The target is a bacterial acyl carrier protein: METKFLEQFTELLEMEQPVKLNDIFREYENWDSLAYLSVISFVDEEYGIVIPREEFGKMKTVKDIIDYIAANS

The starting binder is a nanobody: EVQLVESGGGLVQPGGSLTLSCAASGFTVSSKNMAWYRQAPGKKRELVAYILRSGYTDYMKSVKGRFTISRDNAKNSVYLQMNSLRAEDTAVYYCAANPRVSEGGYWGQGTLVTVSS

The predicted pose of the binder on its target:
């Protein structure tokens, strides 16, 4: 799951470098509301999980997103 | 072919209301995550509200409590009810389907909302 998620996340945000678990995603240069909704939409489409805005606001790292998906699968 | 057509924009006084409509074709609105963005002159386009396939909705803080996004599957349309309008709400409003960085999503042409005395 983690390896596939990291590959998909890298492609989703068009990152030039592979995304790492401990990346703080809001520090990406291209992070904006389109990136935000891309992630929300991706998780909904691929995992059937809705991440409420308040819960997403508590997340800092890419691993935090993965952990949320695992806890809610 | 996927197409989104916005309507309902116009000139309104502060405190007034407008309903924006987004008519979709080429897909069922309940099958995609739908959003409203807006862009004021000289500003970056910003997310206003979204409705996920599940029906979950959320809003930017400055419009929460004033704007309501909704979906009508029978009319294959998404709406933005805008109440208590302020001058800072002046912008071109865009409907988007599955807005994404990698694929760009699908976007309408925009509808202008002007809030002025």
């Amino acid at each position: 799951m983690e390896t596939k998620f990291l590959e998909q996340f890298t492609e989703l945000l068009e990152m030039e470098q592979p995304v790492k678990l401990n990346d703080i995603f809001r520090e990406y240069e291209n992070w904006d509301s389109l990136a935000y909704l891309s992630v929300i939409s991706f998780v909904d489409e691929e995992y059937g999980i809705v991440i409420p805005r308040e819960e997403f606001g508590k997340m800092k790292t890419v691993k935090d997103i993965i952990d949320y998906i695992a806890a809610n699968s | 072919e996927v197409q989104l057509v916005e309507s309902g924009g116009g000139l309104v006084q502060p405190g007034g209301s407008l309903t924006l409509s987004c008519a979709a074709s080429g897909f069922t609105v309940s099958s995609k995550n739908m959003a409203w963005y807006r862009q004021a002159p000289g500003k970056k386009r910003e997310l206003v509200a979204y409705i996920l396939r599940s029906g979950y909705t959320d809003y930017m803080k400055s419009v929460k409590g004033r704007f309501t996004i909704s979906r009508d599957n029978a009319k294959n349309s998404v709406y933005l009810q805008m109440n208590s309008l302020r001058a800072e709400d002046t912008a071109v409003y865009y409907c988007a389907a599955n807005p994404r960085v990698s694929e760009g999503g699908y976007w309408g042409q925009g509808t202008l909302v002007t809030v002025s005395s």

The site is largely helical. On the target, it combines nonpolar residues such as Leu12, Leu34, Leu37 and Val50 with the hydroxyls of Tyr36, Ser38 and Ser41, the acidic pair Asp44 and Glu45, and the basic Arg53. Numbering is sequential along each chain, not by an antibody scheme.

Nothing here has been assayed; all structures and effects on binding are a model's predictions. Each variant is compared with the reference, the best design up to that point.

Swapping leucine 52 to isoleucine in CDR2 appears detrimental to predicted binding. Leu52 rests against target Ile40 and Val50, whereas isoleucine keeps only Val50. The two are equally large, which suggests that side-chain shape matters here.

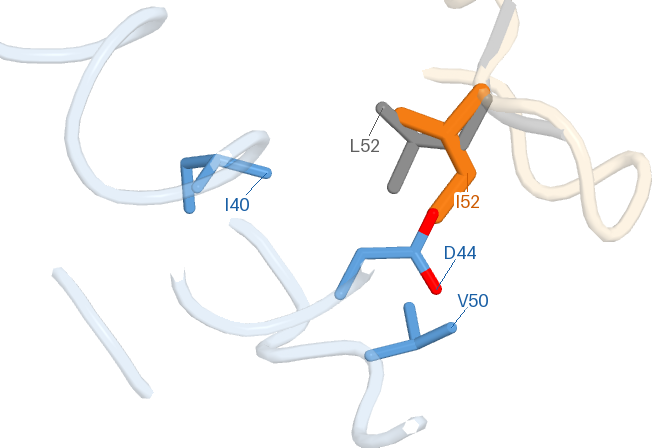
Leucine 52 to isoleucine, with the old side chain gray, the new one orange, and target Ile40, Asp44 and Val50 blue. These views use one predicted model apiece and draw its polar contacts as dashes; the text goes by what most predictions agree on, which may be fewer bonds.

The CDR2 variant tyrosine 56 to lysine loses modelled binding strength against the reference. The tyrosine lies on target Val50 and Pro52 and hydrogen-bonds to the backbone of target Arg53. Lysine retains Val50 and forms a salt bridge with target Asp44, apparently too little to replace the ring's contacts.

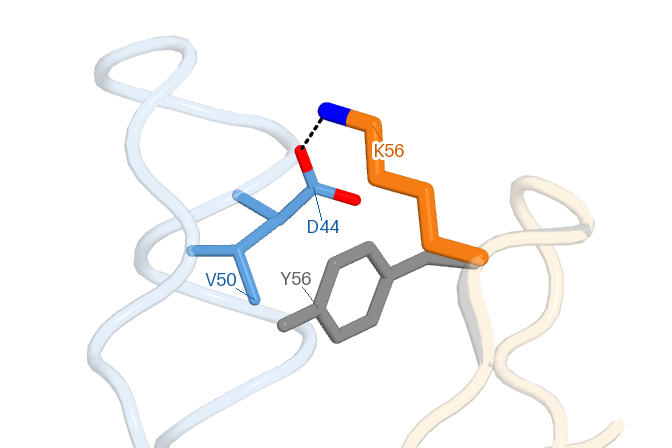
Tyrosine 56 to lysine beside target Asp44 and Val50, with the old binder overlaid on the new pose.

The serine 54 to phenylalanine variant is predicted to bind far less avidly than the reference. This CDR2 serine only grazes target Val50. Phenylalanine settles against it, but binder Tyr56 loses its own contact there, so the added bulk may be crowding a neighbour.

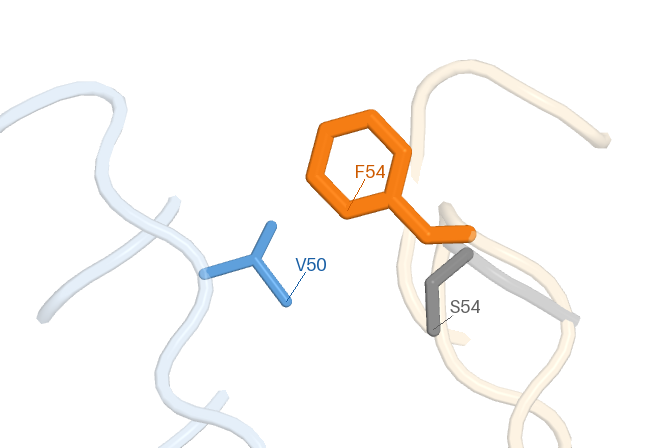
Serine 54 to phenylalanine beside target Val50, with the old binder overlaid on the new pose.

Changing tyrosine 56 to methionine looks harmful to computed binding. Methionine still meets target Val50 but gives up Pro52 and the hydrogen bond to the target backbone. Taken with lysine, this suggests that a flexible chain is a poor substitute for a flat ring bearing a hydroxyl.

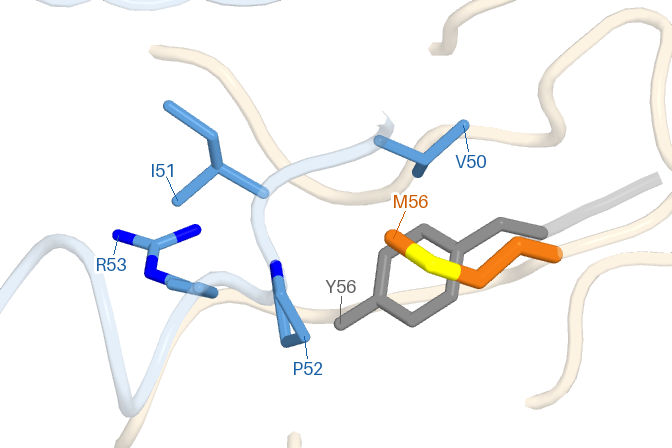
Tyrosine 56 to methionine, with target Val50, Ile51, Pro52 and Arg53.

With the CDR2 swap tyrosine 50 to methionine, the predicted interaction is weaker than the reference's. Both side chains lie against target Tyr36 and Leu37, but only tyrosine hydrogen-bonds to Tyr36. The missing hydroxyl is a plausible cause.

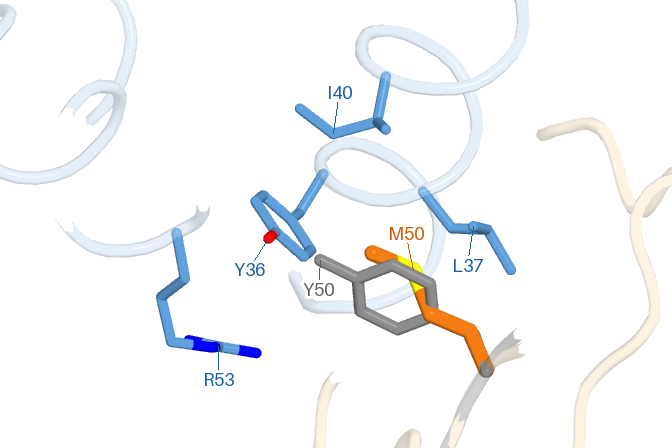
Tyrosine 50 to methionine, with target Tyr36, Leu37, Ile40 and Arg53.

The leucine 52 to valine variant is expected to bind less avidly than the reference. The shorter valine hardly reaches target Ile40 and Val50, and binder Tyr56 loses its hydrogen bond to the target backbone. Valine and isoleucine both branch close to the main chain, which may suit this position poorly.

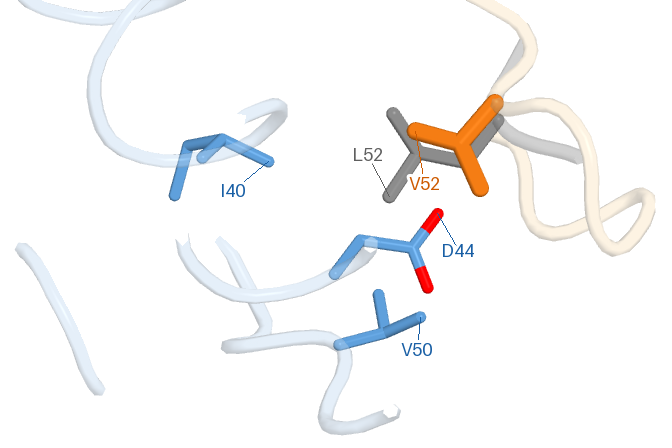
Leucine 52 to valine, with target Ile40, Asp44 and Val50.

Swapping tyrosine 59 to phenylalanine in CDR2 appears inconsequential for predicted binding, and the starting design remains the reference. A hydrogen bond from this residue's backbone to target Arg53 fades to a glancing contact. Neither that bond nor the tyrosine hydroxyl seems to contribute much.

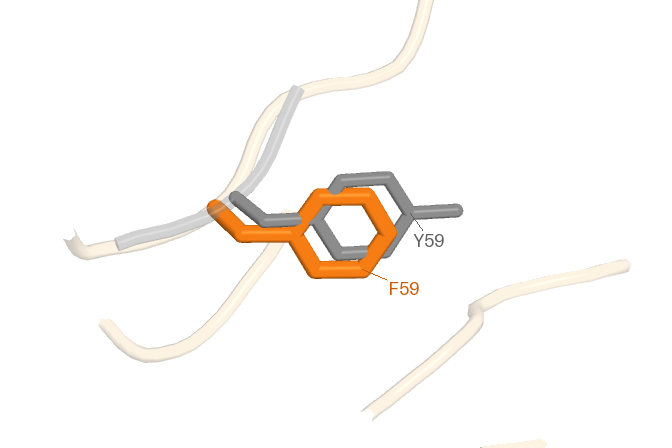
Tyrosine 59 to phenylalanine, with no target residue near enough to draw.

The CDR3 variant serine 102 to asparagine gains computed binding strength over the reference. Asparagine keeps the backbone-to-backbone hydrogen bond with target Leu12 and the packing against Leu12 and Glu14, but drops serine's side-chain bond. Binder Arg100 also comes against target Ser41. These small changes do not clearly explain the gain. Asn102 is carried forward.

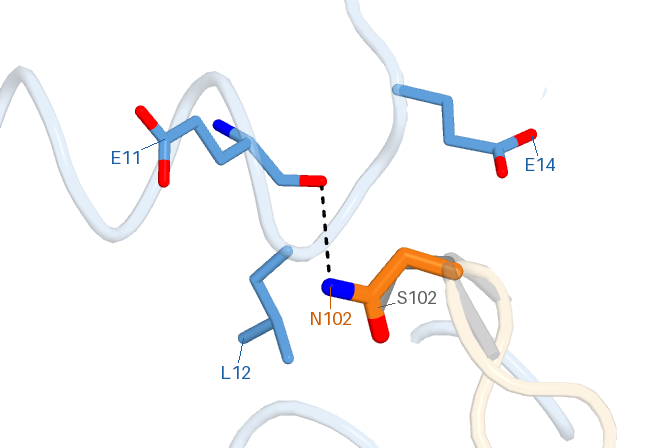
Serine 102 to asparagine, with target Glu11, Leu12 and Glu14.

The aspartate 58 to tryptophan variant is predicted to bind far less avidly than the new reference. This CDR2 aspartate forms a salt bridge with target Arg53, whereas tryptophan lies on target Ser33, Leu34 and Leu37. The binder shifts, and its Asn33 loses a hydrogen bond to target Ser41. The large ring probably cannot fit the original arrangement.

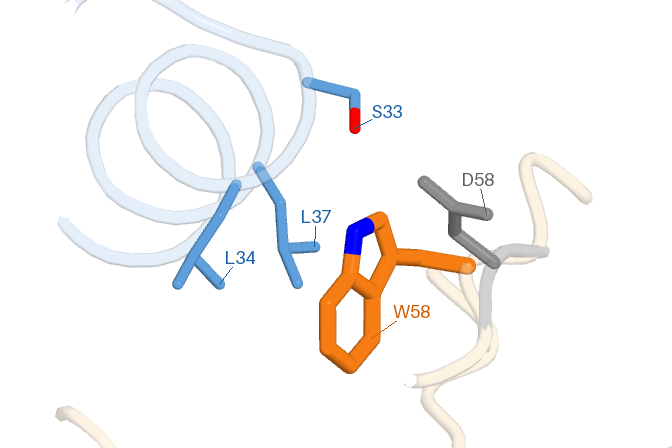
Aspartate 58 to tryptophan beside target Ser33, Leu34 and Leu37, with the old binder overlaid on the new pose.

Changing valine 101 to tyrosine in CDR3 appears detrimental to modelled binding. Valine nestles among target Leu13, Glu14, Leu34 and Ala35. Tyrosine keeps those contacts and adds hydrogen bonds to target Asp32 and the backbone of Asn30. However, binder Asn102 loses its backbone bond with target Leu12, hinting that the larger residue disturbs the loop.

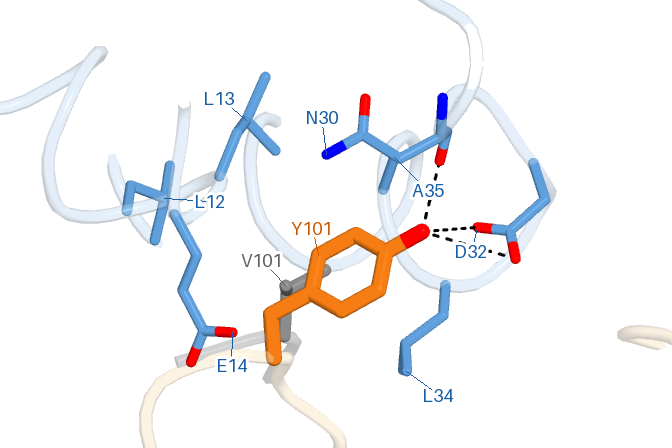
Valine 101 to tyrosine, with target residues including Leu12, Asn30, Asp32 and Leu34.

The aspartate 58 to phenylalanine variant loses a great deal of predicted binding strength against the reference. Like tryptophan, phenylalanine leaves target Arg53 for Ser33, Leu34 and Leu37, and the binder docks differently. A bulky aromatic seems ill suited to a place where a small acid faces arginine.

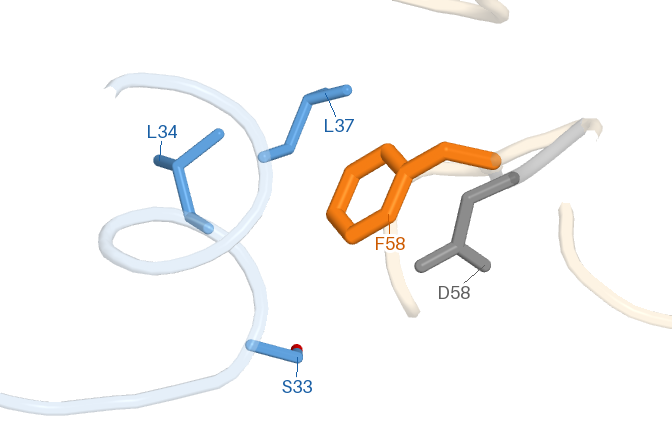
Aspartate 58 to phenylalanine beside target Ser33, Leu34 and Leu37, with the old binder overlaid on the new pose.

The CDR1 variant asparagine 33 to histidine is expected to bind more avidly than the reference. Asparagine hydrogen-bonds to target Ser41; histidine lies against Ser41, Asp44 and Glu45 and hydrogen-bonds to Glu45. Binder Arg100 takes over the bonding to Ser41, while binder Asp58 loses its salt bridge. Reaching the acidic pair plausibly helps, and His33 joins Asn102 in the reference.

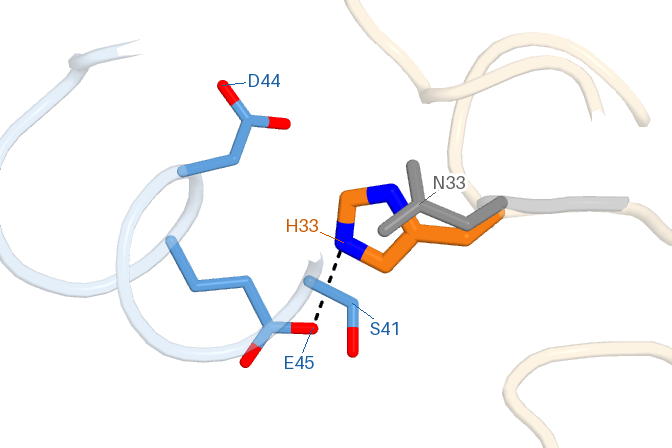
Asparagine 33 to histidine, with target Ser41, Asp44 and Glu45.

Swapping arginine 100 to tryptophan in CDR3 looks neutral for computed binding, and it is not kept. Both residues cover target Leu12, Ser38, Ser41 and Phe42. The salt bridge from position 100 to target Glu45 disappears, but binder Arg53 forms one instead, which may compensate.

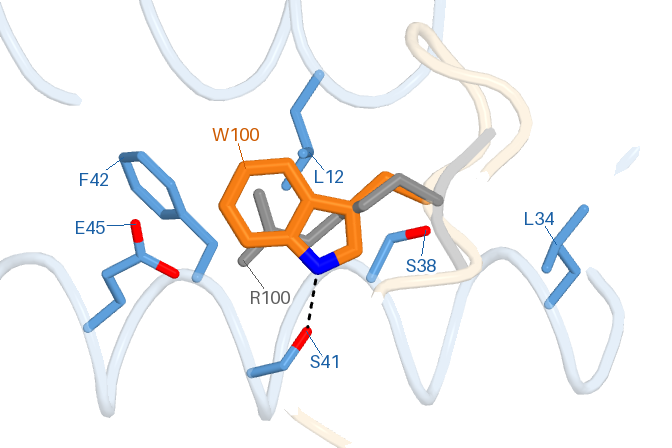
Arginine 100 to tryptophan, with target Leu12, Leu34, Ser38, Ser41, Phe42 and Glu45.

With tyrosine 50 to valine, the modelled interaction weakens relative to the reference. Valine touches target Leu37 but loses both the packing and the hydrogen bond with target Tyr36. New polar contacts from binder Ser54 and Asp58 apparently do not make up for this. As with methionine, the result points to the value of the paired tyrosines.

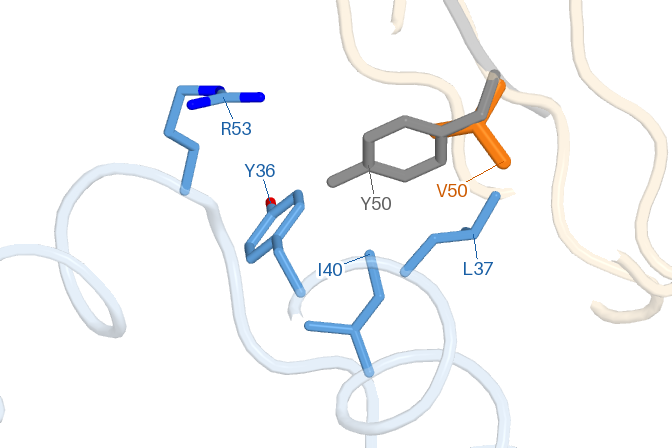
Tyrosine 50 to valine, with target Tyr36, Leu37, Ile40 and Arg53.

The arginine 100 to leucine variant is predicted to bind more avidly than the reference. Leucine gives up arginine's broad contacts, including the bonds to target Ser41 and Glu45, and rests on target Leu37 alone. Meanwhile binder Arg53 pairs with Glu45, and binder Tyr37 in the framework hydrogen-bonds to target Ser33. The gain may come from matching nonpolar surfaces and from these adjustments elsewhere. Leu100 enters the reference.

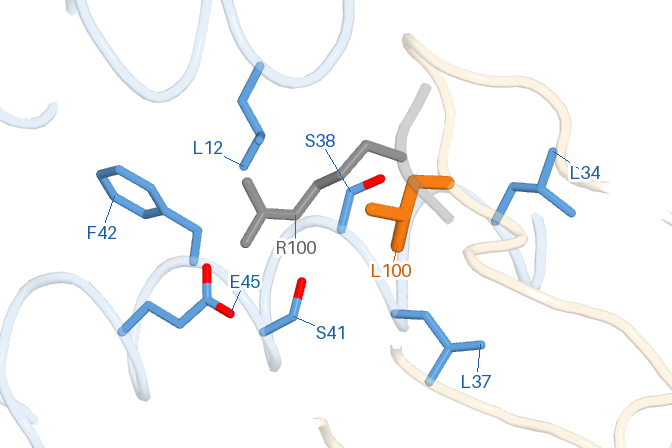
Arginine 100 to leucine, with target residues including Leu37, Ser41 and Glu45.

Changing histidine 33 to tyrosine appears unfavourable for predicted binding. Tyrosine preserves the contact with target Ser41 and the hydrogen bond to Glu45, but binder Leu52 and Ser54 let go of target Asp44. The longer rigid side chain may unsettle its neighbours.

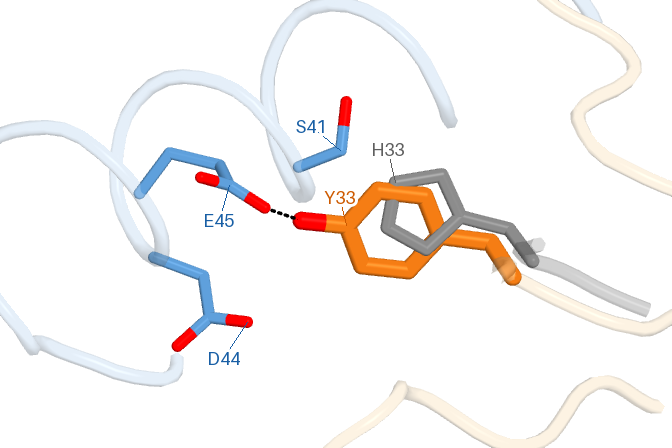
Histidine 33 to tyrosine, with target Ser41, Asp44 and Glu45.

The CDR3 variant glycine 104 to phenylalanine keeps the computed binding strength of the reference. Glycine only brushes target Leu34, and phenylalanine finds no lasting partner. The position seems peripheral, and glycine stays.

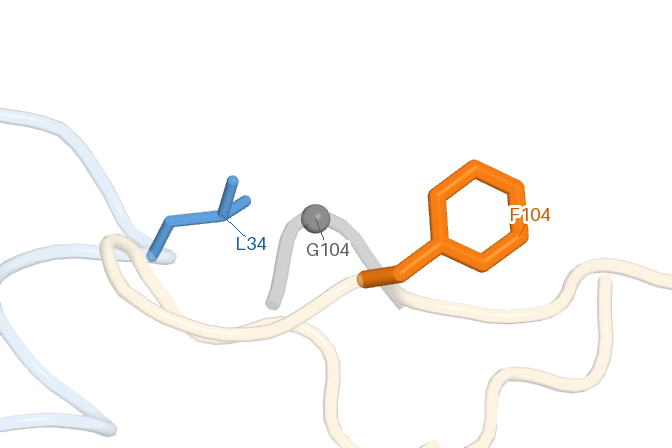
Glycine 104 to phenylalanine, with target Leu34.

The valine 101 to histidine variant is expected to bind less avidly than the reference. Histidine hydrogen-bonds to target Glu14 and reaches Asn30, but both it and binder Pro99 lose contact with target Leu34. As with tyrosine, added polar bonding seems a poor trade for valine's compact fit.

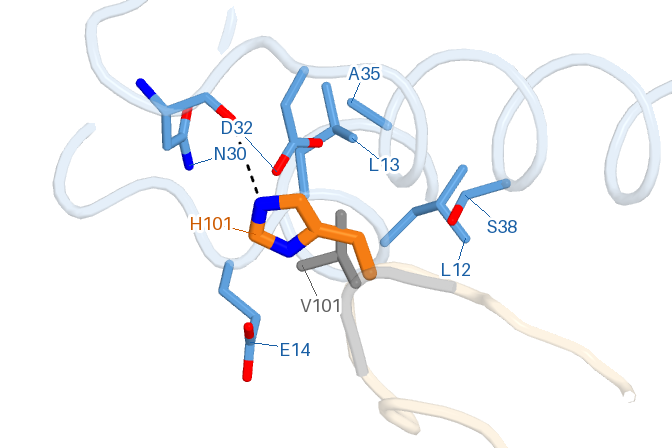
Valine 101 to histidine, with target residues including Leu13, Glu14, Asn30 and Ala35.

Swapping histidine 33 to arginine appears to make little difference to modelled binding, so histidine stays. Arginine still lies against target Ser41, now with a hydrogen bond, and engages target Glu45 through a salt bridge. Its flexibility may let it serve the same partners without the disturbance seen with tyrosine.

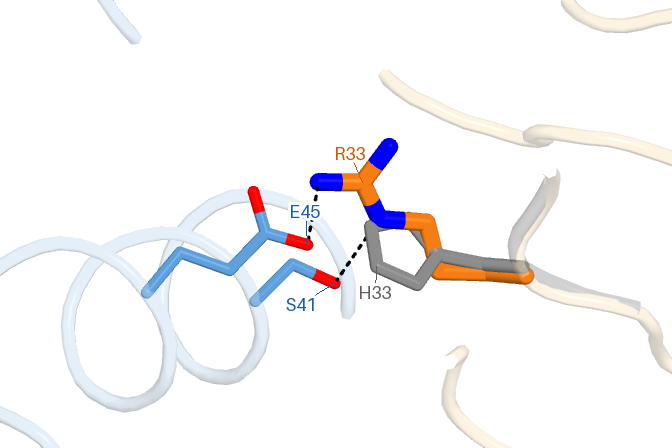
Histidine 33 to arginine, with target Ser41 and Glu45.

The best design of the series combines asparagine 33 to histidine, arginine 100 to leucine and serine 102 to asparagine. It is predicted to bind far better than the start, and its interface is modelled with confidence.

Its sequence is: EVQLVESGGGLVQPGGSLTLSCAASGFTVSSKHMAWYRQAPGKKRELVAYILRSGYTDYMKSVKGRFTISRDNAKNSVYLQMNSLRAEDTAVYYCAANPLVNEGGYWGQGTLVTVSS

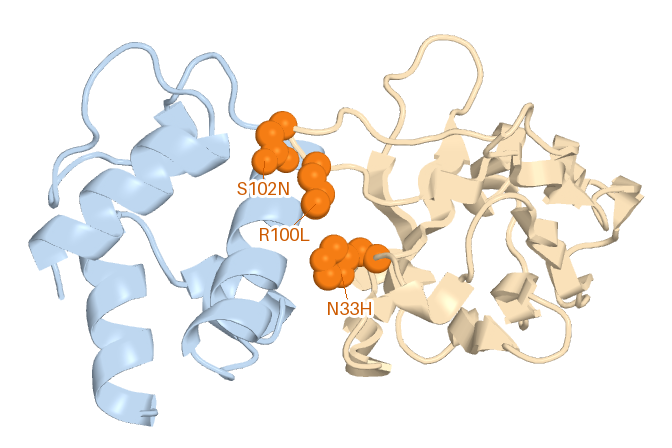
The whole final complex, with the target pale blue, the binder pale orange and the side chains that differ from the start as orange spheres.

Against this target, the predictions favour modestly sized nonpolar residues in CDR3. Binder Pro99 and Leu100 together cover target Leu34 and Leu37, while binder Val101 fits among target Leu13, Glu14, Leu34 and Ala35 and bonds through its backbone to Ser38. Asparagine is preferred to serine at binder position 102, for reasons the contacts leave unclear.

At the target's acidic pair, they favour hydrogen-bond donors and positive charge: histidine or arginine at binder position 33 and binder Arg53 face Glu45, and the small binder Ser54 faces Asp44. Elsewhere in CDR2, they favour Tyr50 against target Tyr36 and Leu37, Tyr56 on target Val50, Asp58 beside target Arg53, and leucine over isoleucine or valine at 52.

The swaps most worth avoiding are bulky aromatics at binder positions 54 and 58, which bring the largest predicted losses. Larger polar rings at 101, tyrosine at 33 and non-aromatic replacements at 50 or 56 also fare worse, while 59 and 104 accept phenylalanine without benefit. Throughout, a side chain's fit with its neighbours seems to matter more than how many contacts it adds.